# A three-helix minibinder against a Spirosomataceae helix-turn-helix domain protein

The starting design is a 70-residue minibinder that rests all three of its helices on a helix-turn-helix domain protein from Spirosomataceae. Nothing here is measured in a lab: structures and outcomes are both computed predictions.

Target sequence: MKLTNWEEYKSAFKALDKMIEEGFEGNMERENQFLLLAKAIEEFEDTMQLMPVRQPKTLPEMIQYKMVERRLKQKDLAVLLEISTARLSEILNGKRRITLDVAKKLYERLQISPEFILKVC

Starting binder: SRSRQRREALLEFKRAFNKANPTSPEELNAVYNVLSEKAVADIKDGDLKEAVKRAQIIMVRFRQIELQQQ

Computed backbone of the complex, before any changes:
């Protein structure tokens, strides 16, 4: 089946969501239905210009990843890095380069590898 | 079995992703990477793991489109 508009897509996604909640394992017909529905949804999404879902490639992206992993808010991270929240915000938005001191704290305190830091800075 | 592992990983991811409720493209990507790693950790079959990740990306993309439709 091919999805052609937002309303069809929304309905298909809701159906997929319901199948995950209710279960589809152990029934070949329902399992095939799930896979066909997932394929149709994926194909519709492929026609959209969406931001890529991928592993972190930039320092701001890696810092965001570590914040989520450790459940840190920006204020907590600013304290951990011993910088102001304003300075941290500028780093996350790509408006400020990091100093060597901050780079060391990213490695030591947030466990971002030095190899990654050197490649993206 | 395989079908059970698929559904359980998808359900775990879905519930955690909805609870995290990311609201920007950068947050969406970070939350996906953290939660997907946890949800598929026990899946040893590489083909199944990749299939589960593709379905998880469907959920991330849906949220991204929703944010665009505000």
């Amino acid at each position: 089946m091919k999805l052609t508009n937002w309303e069809e897509y929304k309905s298909a996604f809701k159906a997929l969501d319901k199948m995950i909640e209710e279960g589809f394992e152990g029934n070949m017909e329902r399992e095939n239905q799930f896979l066909l529905l997932a394929k149709a949804i994926e194909e519709f999404e492929d026609t959209m210009q969406l931001m890529p879902v991928r592993q972190p490639k930039t320092l701001p992206e890696m810092i965001q990843y570590k914040m989520v992993e450790r459940r840190l808010k920006q204020k907590d991270l600013a304290v951990l890095l011993e910088i102001s929240t304003a300075r941290l915000s500028e780093i996350l938005n790509g408006k400020r380069r990091i100093t060597l001191d901050v780079a060391k704290k990213l490695y030591e305190r947030l466990q971002i590898s030095p190899e990654f830091i050197l490649k993206v800075c | 079995s395989r079908s059970r592992q698929r559904r359980e990983a998808l359900l775990e991811f879905k519930r955690a992703f909805n609870k995290a409720n990311p609201t920007s493209p950068e947050e969406l990507n970070a939350v996906y990477n953290v939660l997907s790693e946890k949800a598929v950790a026990d899946i040893k079959d590489g083909d199944l793991k990749e299939a589960v990740k593709r379905a998880q990306i469907i959920m991330v993309r849906f949220r991204q489109i929703e944010l665009q439709q505000q």

Binder helix 1 brings leucines and basic residues to a mixed hydrophobic and acidic patch around target Asp17, Ile20, Glu21 and Glu25. Helix 2 lies along the target's loop at Met51 to Arg54 and its helix at Gln64 to Glu69. Helix 3 spans the target's aromatic Trp6, Tyr9 and Phe13 and its acidic Glu42, Glu45 and Asp46. Below, residues belong to the binder unless marked as the target's.

## The target's N-terminal helix

Should I expect p.Lys14Leu to boost binding? No, expect a large decline. Lys14, on helix 1, forms salt bridges with target Asp17 and Glu21. Leucine is shorter and uncharged, and only grazes target Asp17. This acidic spot probably needs a positive charge on a long side chain, and the starting design is kept.

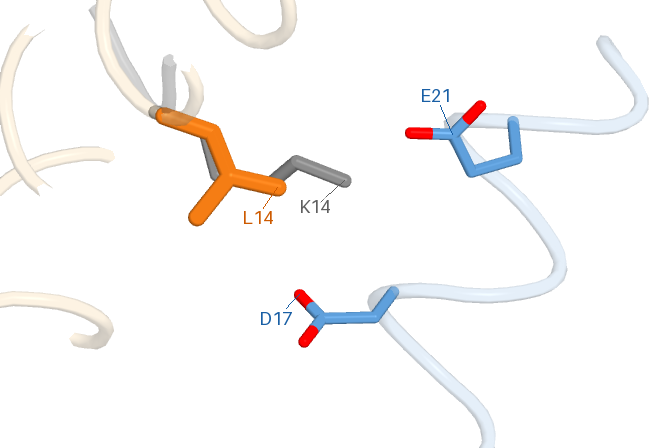
The change p.Lys14Leu is shown beside target Asp17 and Glu21, with the old side chain gray, the new one orange and target residues blue. Here and below, any dashes link polar atoms that lie close in one sampled model; only those that persist from model to model count as bonds in the text.

Is predicted binding preserved, improved, or reduced following p.Phe62His? Improved. On helix 3, Phe62 lies against target Trp6, Tyr9, Lys10 and Phe13, whereas histidine keeps only target Tyr9 and Phe13. Elsewhere, Arg6 gains a salt bridge to target Glu31. A smaller, more polar ring may fit this site more easily, though the contacts do not clearly explain the gain. This becomes the best design so far.

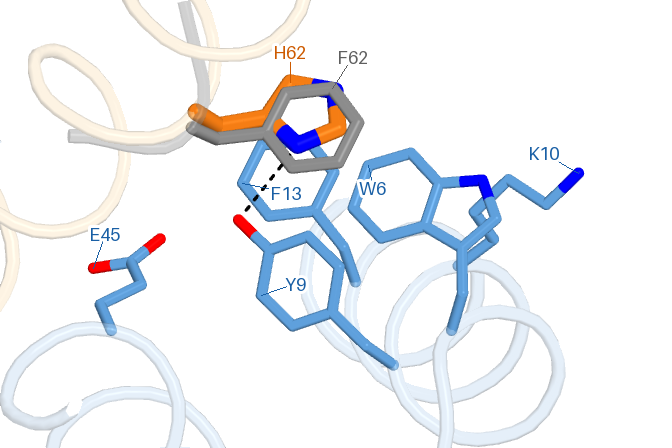
The change p.Phe62His is shown with target Trp6, Tyr9, Lys10, Phe13 and Glu45.

## Across the binder's three helices

Does p.Arg6Glu/p.Lys14Tyr/p.Glu26Gln/p.Tyr32Lys make this a better binder? No, it is predicted to be a far worse one, and the set is dropped. The variant cannot be placed reliably on the target. Beforehand, Arg6 and Lys14 pair with target acids, Tyr32 leans on target Val53, and Glu26 is only in glancing contact. Losing the charge at position 14 again is a plausible cause, but the four changes cannot be separated here.

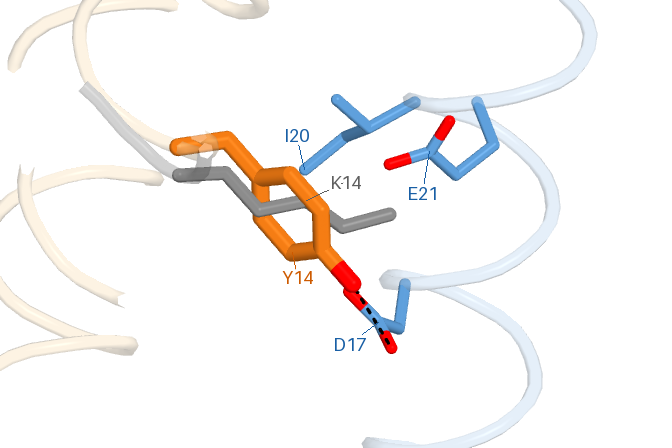
The change p.Lys14Tyr is shown with target Asp17, Ile20 and Glu21.

Should I expect p.Asn33His to strengthen binding? No, expect about the same. Asn33, on helix 2, hydrogen-bonds to the backbone of target Arg54 and touches target Tyr65. Histidine does both and adds a hydrogen bond to target Gln55, while some packing is lost, including Val60 against target Val53. It seems an adequate substitute, but asparagine stays.

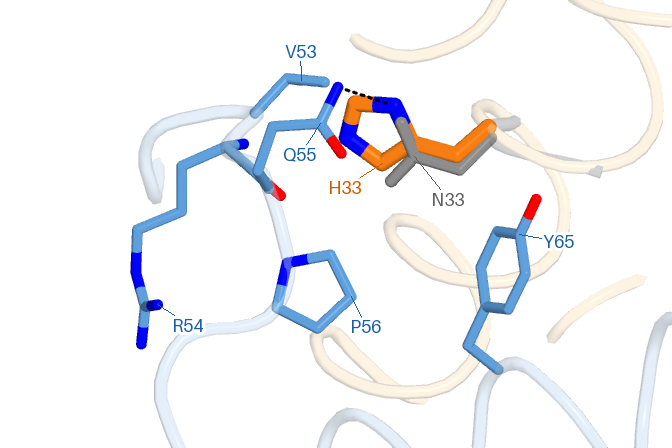
The change p.Asn33His is shown with target Val53 to Pro56 and Tyr65.

Is predicted binding preserved, improved, or reduced following p.Leu28Ala/p.Gly46Pro/p.Arg61Lys/p.Gln68Lys? Improved. Lys61 retains arginine's salt bridge to target Asp46 and its packing against target Glu45 and Leu50, and also reaches target Val53. Ala28, Pro46 and Lys68 make no lasting target contact, though they might influence the binder's shape. Other contacts shift: His62 gains a backbone hydrogen bond with target Glu45, Glu26 settles against target Met51, and Arg6 loses its salt bridge. No single change can take the credit, and all four join the best design so far.

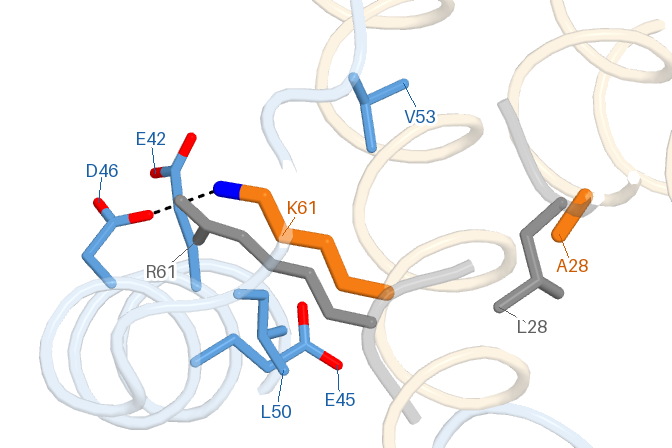
The changes p.Arg61Lys/p.Leu28Ala are shown with target Glu42, Glu45, Asp46, Leu50 and Val53.

Does p.Ser3Ala/p.Leu11Gln/p.Glu26Ile/p.Met59Phe make this a better binder? No, the prediction is far worse, with no dependable bound arrangement. Alanine lacks the hydroxyl of Ser3, which hydrogen-bonds to target Glu31, and glutamine puts a polar group where Leu11 meets target Ile20. Isoleucine replaces a contact with target Met51, and phenylalanine adds bulk where Met59 meets target Phe13. Any of these could contribute, and none is kept.

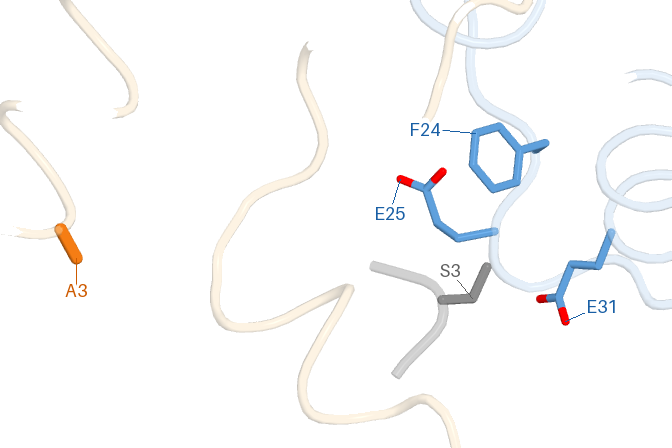
The change p.Ser3Ala is overlaid on the earlier design's pose, with target Phe24, Glu25 and Glu31.

Should I expect p.Val40Thr to boost binding? No, expect essentially no change. Neither of these similarly shaped residues holds a target contact from this helix 2 position. Elsewhere, target Glu31 trades Ser3 for Arg6 as a partner, and His62 loses its backbone hydrogen bond, with no evident net cost. Valine stays.

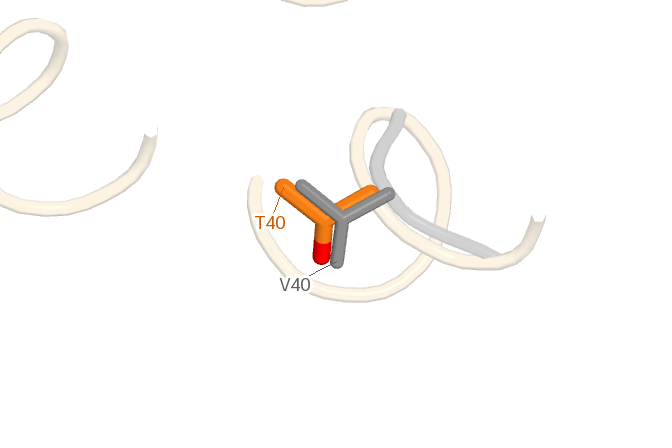
The change p.Val40Thr is shown with no target residue near enough to draw.

Is predicted binding preserved, improved, or reduced following p.Asn29Leu/p.Ala30Glu/p.Leu48Ala/p.Lys61Gln? Greatly reduced. Glu30 loses alanine's fit against target Gln64 and Val68, and neighboring Val31 also leaves target Val68. Gln61 hydrogen-bonds to target Glu45 but gives up the salt bridge to target Asp46. Leu29 keeps target Val53 and loses target Met51, while position 48 stays out of the interface. The loosened helix 2 and the missing charge are both reasonable suspects, and the set is discarded.

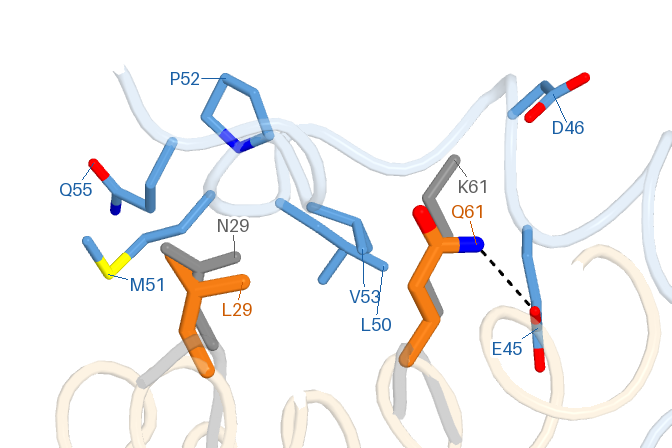
The changes p.Lys61Gln/p.Asn29Leu are shown with target residues including Glu45, Asp46, Leu50, Met51 and Val53.

Does p.Ala55Leu/p.Ile58Ala/p.Lys61Arg/p.His62Phe make this a better binder? No, a far worse one is predicted. Ile58 nestles among target Phe13, Ala38, Ile41 and Glu42, a pocket that alanine hardly reaches. Leu55 adds contacts with target Phe34 and Ala38, but these do not rescue the set. Positions 61 and 62 revert to their starting residues, with Arg61 now missing the salt bridge to target Asp46. An underfilled pocket may compound those reversions, and nothing is carried forward.

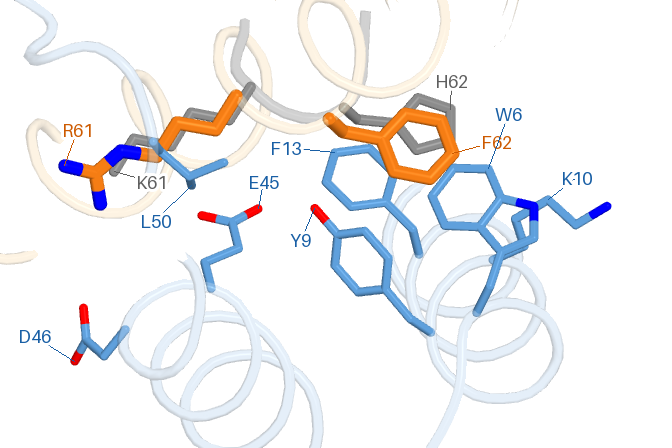
The changes p.Lys61Arg/p.His62Phe are shown with target residues including Trp6, Tyr9, Phe13, Glu45 and Asp46.

Should I expect p.Asn29Glu/p.Ala30Glu/p.Ile58Ala/p.His62Lys to boost binding? No, expect a steep decline. No trustworthy complex emerges, so only the old contacts offer clues. Acids replace Asn29 and Ala30, which rest on target Met51, Val53, Gln64 and Val68. Position 58 again loses its bulk, and position 62 loses the ring that meets target Tyr9 and Phe13. Several packing sites probably suffer together, and the set is dropped.

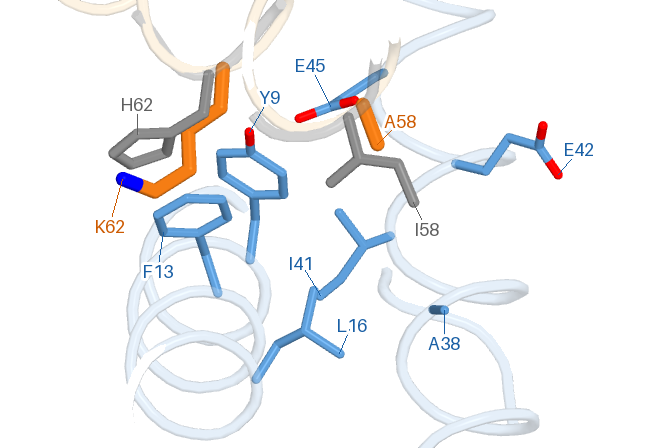
The changes p.Ile58Ala/p.His62Lys are overlaid on the earlier design's pose, with target residues including Tyr9, Phe13, Ala38 and Ile41.

## The rim of the interface

Is predicted binding preserved, improved, or reduced following p.Glu27Tyr? Sharply reduced, and the binder's placement becomes uncertain. Glu27, near the start of helix 2, merely brushes target Gln64 and Val68, so its contacts do not explain so large a loss. A bulky ring might crowd that target helix, but this is a guess. Glutamate stays.

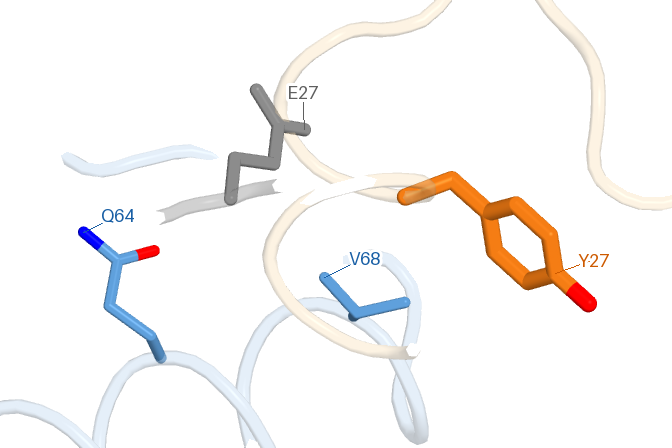
The change p.Glu27Tyr is overlaid on the earlier design's pose, with target Gln64 and Val68.

Does p.Lys68Arg make this a better binder? No, it is predicted to be much the same. Lys68, near the end of helix 3, has no stable target partner, whereas arginine hydrogen-bonds to the backbone of target Met48 and Gln49. Such peripheral bonds may do little more than replace bonds to water. Lysine is retained.

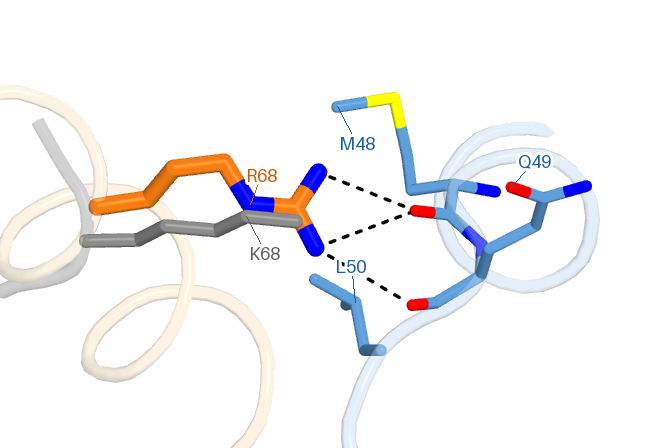
The change p.Lys68Arg is shown with target Met48, Gln49 and Leu50.

## Helix 1 and the acidic patch

Should I expect p.Arg6Glu to boost binding? No, expect no real change. Glutamate lies against target Phe24 as arginine does, although distant Gln69 loses touch with target Trp6. Charge seems unimportant here, which suggests that this change alone did not sink the earlier set containing it. Arginine stays.

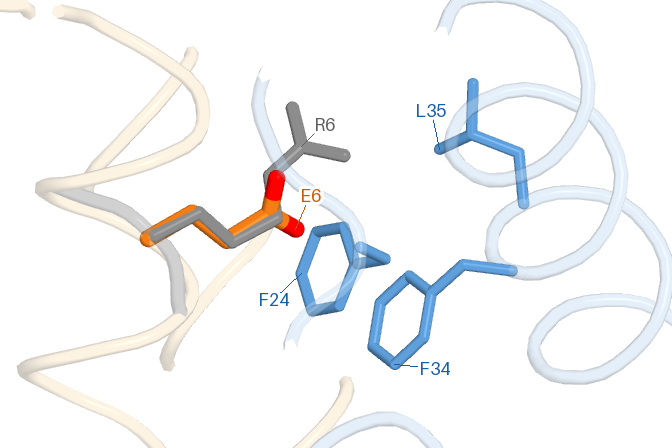
The change p.Arg6Glu is shown with target Phe24, Phe34 and Leu35.

Is predicted binding preserved, improved, or reduced following p.Arg15Glu? Preserved. The salt bridge from Arg15 to target Glu21 disappears, and glutamate finds no regular partner. Ser3 and Leu11 lose some contacts while Arg6 gains others. The bridge may be dispensable because Lys14 already pairs with the same target acid. The change is not adopted.

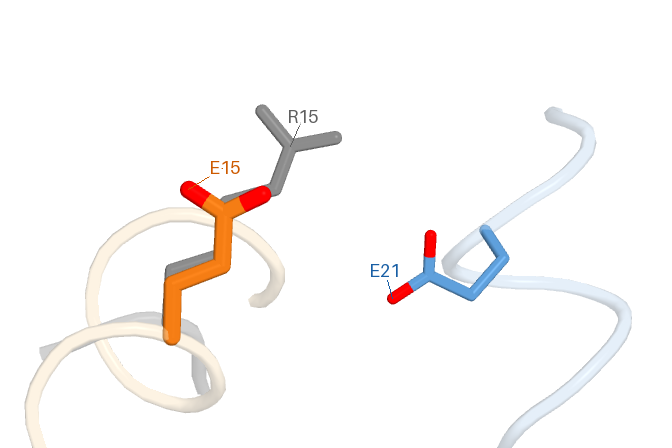
The change p.Arg15Glu is shown with target Glu21.

Does p.Arg7Asn make this a better binder? No, the prediction is about the same. Arg7 hydrogen-bonds to the backbone of target Ile20 and Glu21, lies along target Gly23 and Phe24, and pairs with target Glu25. Asparagine only skims that surface. New contacts from Arg6 to target Glu31 and from Asn33 to target Gln55 may compensate. Arg7 is kept, but a well-connected residue evidently need not be essential.

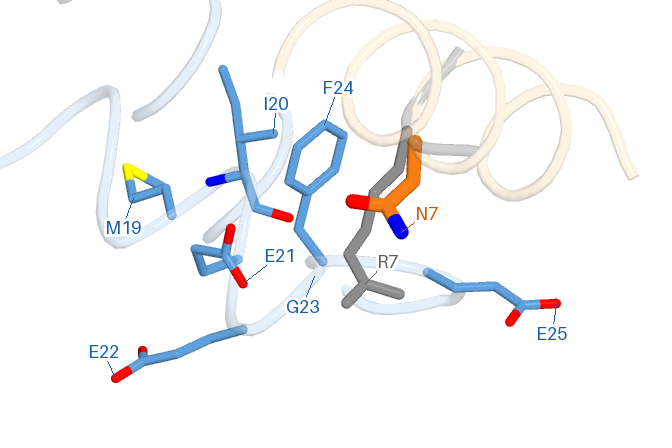
The change p.Arg7Asn is shown with target Met19 through Glu25.

Should I expect p.Arg4Lys to strengthen binding? No, expect little difference. Arg4 is just within reach of target Glu25, and lysine rests against it more fully. Exchanging one positive residue for another at the helix tip probably alters too little to matter, and the best design so far stands.

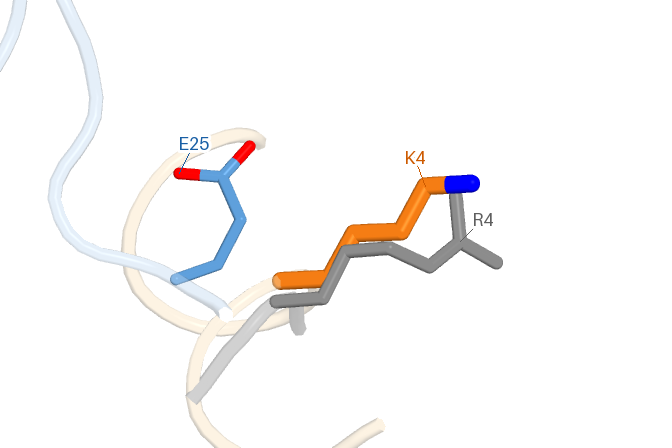
The change p.Arg4Lys is shown with target Glu25.

## The contact faces of helices 2 and 3

Is predicted binding preserved, improved, or reduced following p.Asn33Glu? Greatly reduced. Glutamate still touches target Arg54 but loses the backbone hydrogen bond and the contact with target Tyr65. Ala30 also parts from target Gln64, and Val31 from target Val68. Asparagine and histidine side chains can donate a hydrogen bond and charged glutamate cannot, which may explain why histidine is tolerated. Asn33 stays.

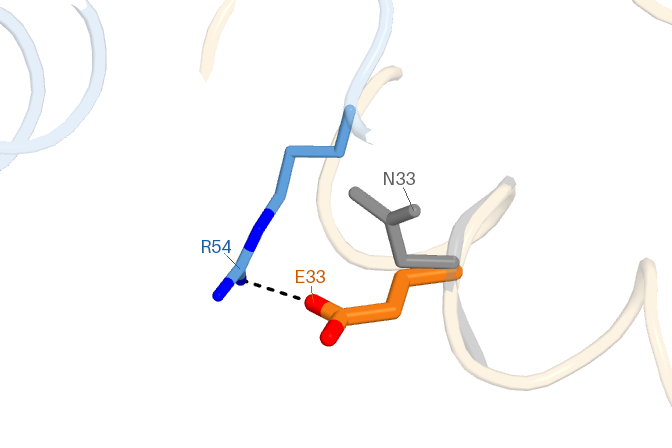
The change p.Asn33Glu is shown with target Arg54, the old binder overlaid on the new pose.

Does p.Ala30Asp make this a better binder? No, it is predicted to be far worse. Aspartate hydrogen-bonds to target Tyr65 but forfeits alanine's packing against target Gln64 and Val68. Val31 and Val34 lose packing too, and Asn33 loses its bond to the target backbone. Helix 2 seems to need a small, uncharged residue here to sit close, consistent with both sets containing p.Ala30Glu. Alanine is kept.

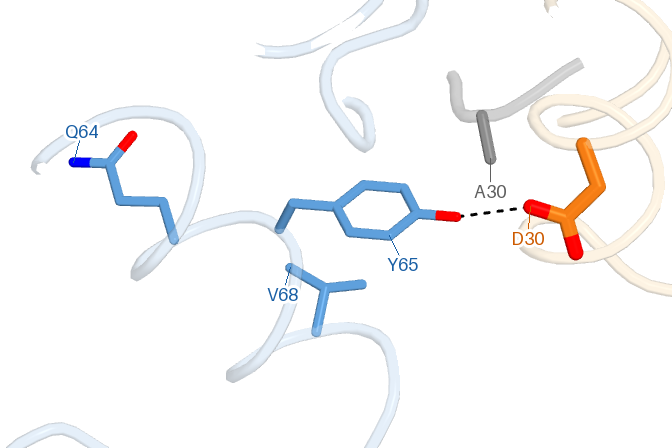
The change p.Ala30Asp is shown with target Gln64, Tyr65 and Val68.

Should I expect p.Arg54Met to boost binding? No, expect a large decline. Arg54, on helix 3, forms a salt bridge with target Glu42. Methionine touches that acid without balancing its charge, and Arg7, Leu11 and Lys14 lose some packing on helix 1. As at position 14, a hydrophobic side chain appears unable to replace a charge pair. Arginine stays.

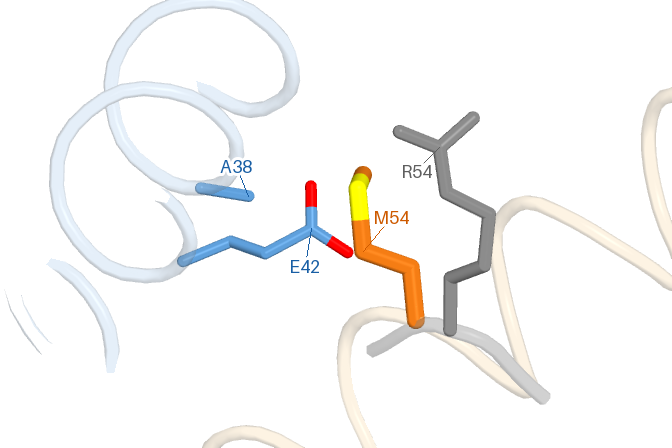
The change p.Arg54Met is shown with target Ala38 and Glu42.

## The whole interface

The best design overall carries p.Leu28Ala/p.Gly46Pro/p.Arg61Lys/p.Phe62His/p.Gln68Lys. It is predicted to bind far better than the starting design, with a confidently modelled interface.

Final binder: SRSRQRREALLEFKRAFNKANPTSPEEANAVYNVLSEKAVADIKDPDLKEAVKRAQIIMVKHRQIELKQQ

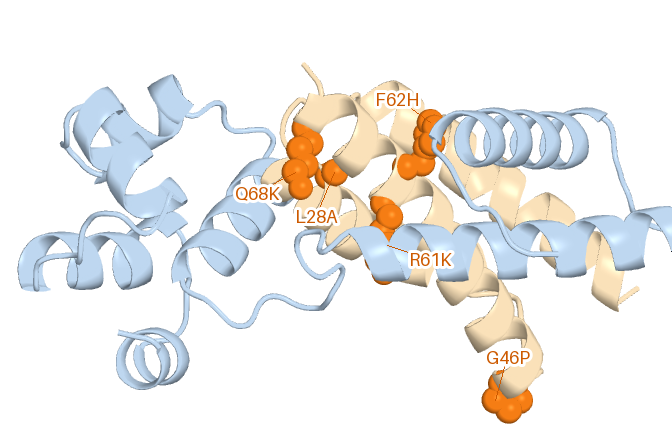
The whole final complex is shown with the target pale blue, the binder pale orange and side chains that differ from the start as orange spheres.

The predictions favor long, positive side chains facing particular target acids: Lys14 opposite target Asp17 and Glu21, and Arg54 opposite target Glu42. On helix 2 they favor a small, uncharged residue at position 30 against target Gln64 and Val68, and asparagine or histidine at position 33 to bond with the backbone of target Arg54. Beside target Tyr9 and Phe13, they prefer histidine to phenylalanine at position 62. They also appear to favor a bulky hydrophobic residue at position 58 and lysine at position 61 near target Asp46, though that evidence comes only from combined changes.

Positions 4, 6, 7, 15, 40 and 68 tolerate the single changes tried, without predicted gain. The predictions argue against trading the charges at 14 or 54 for hydrophobic groups, placing acids at 30 or 33, and putting tyrosine at 27.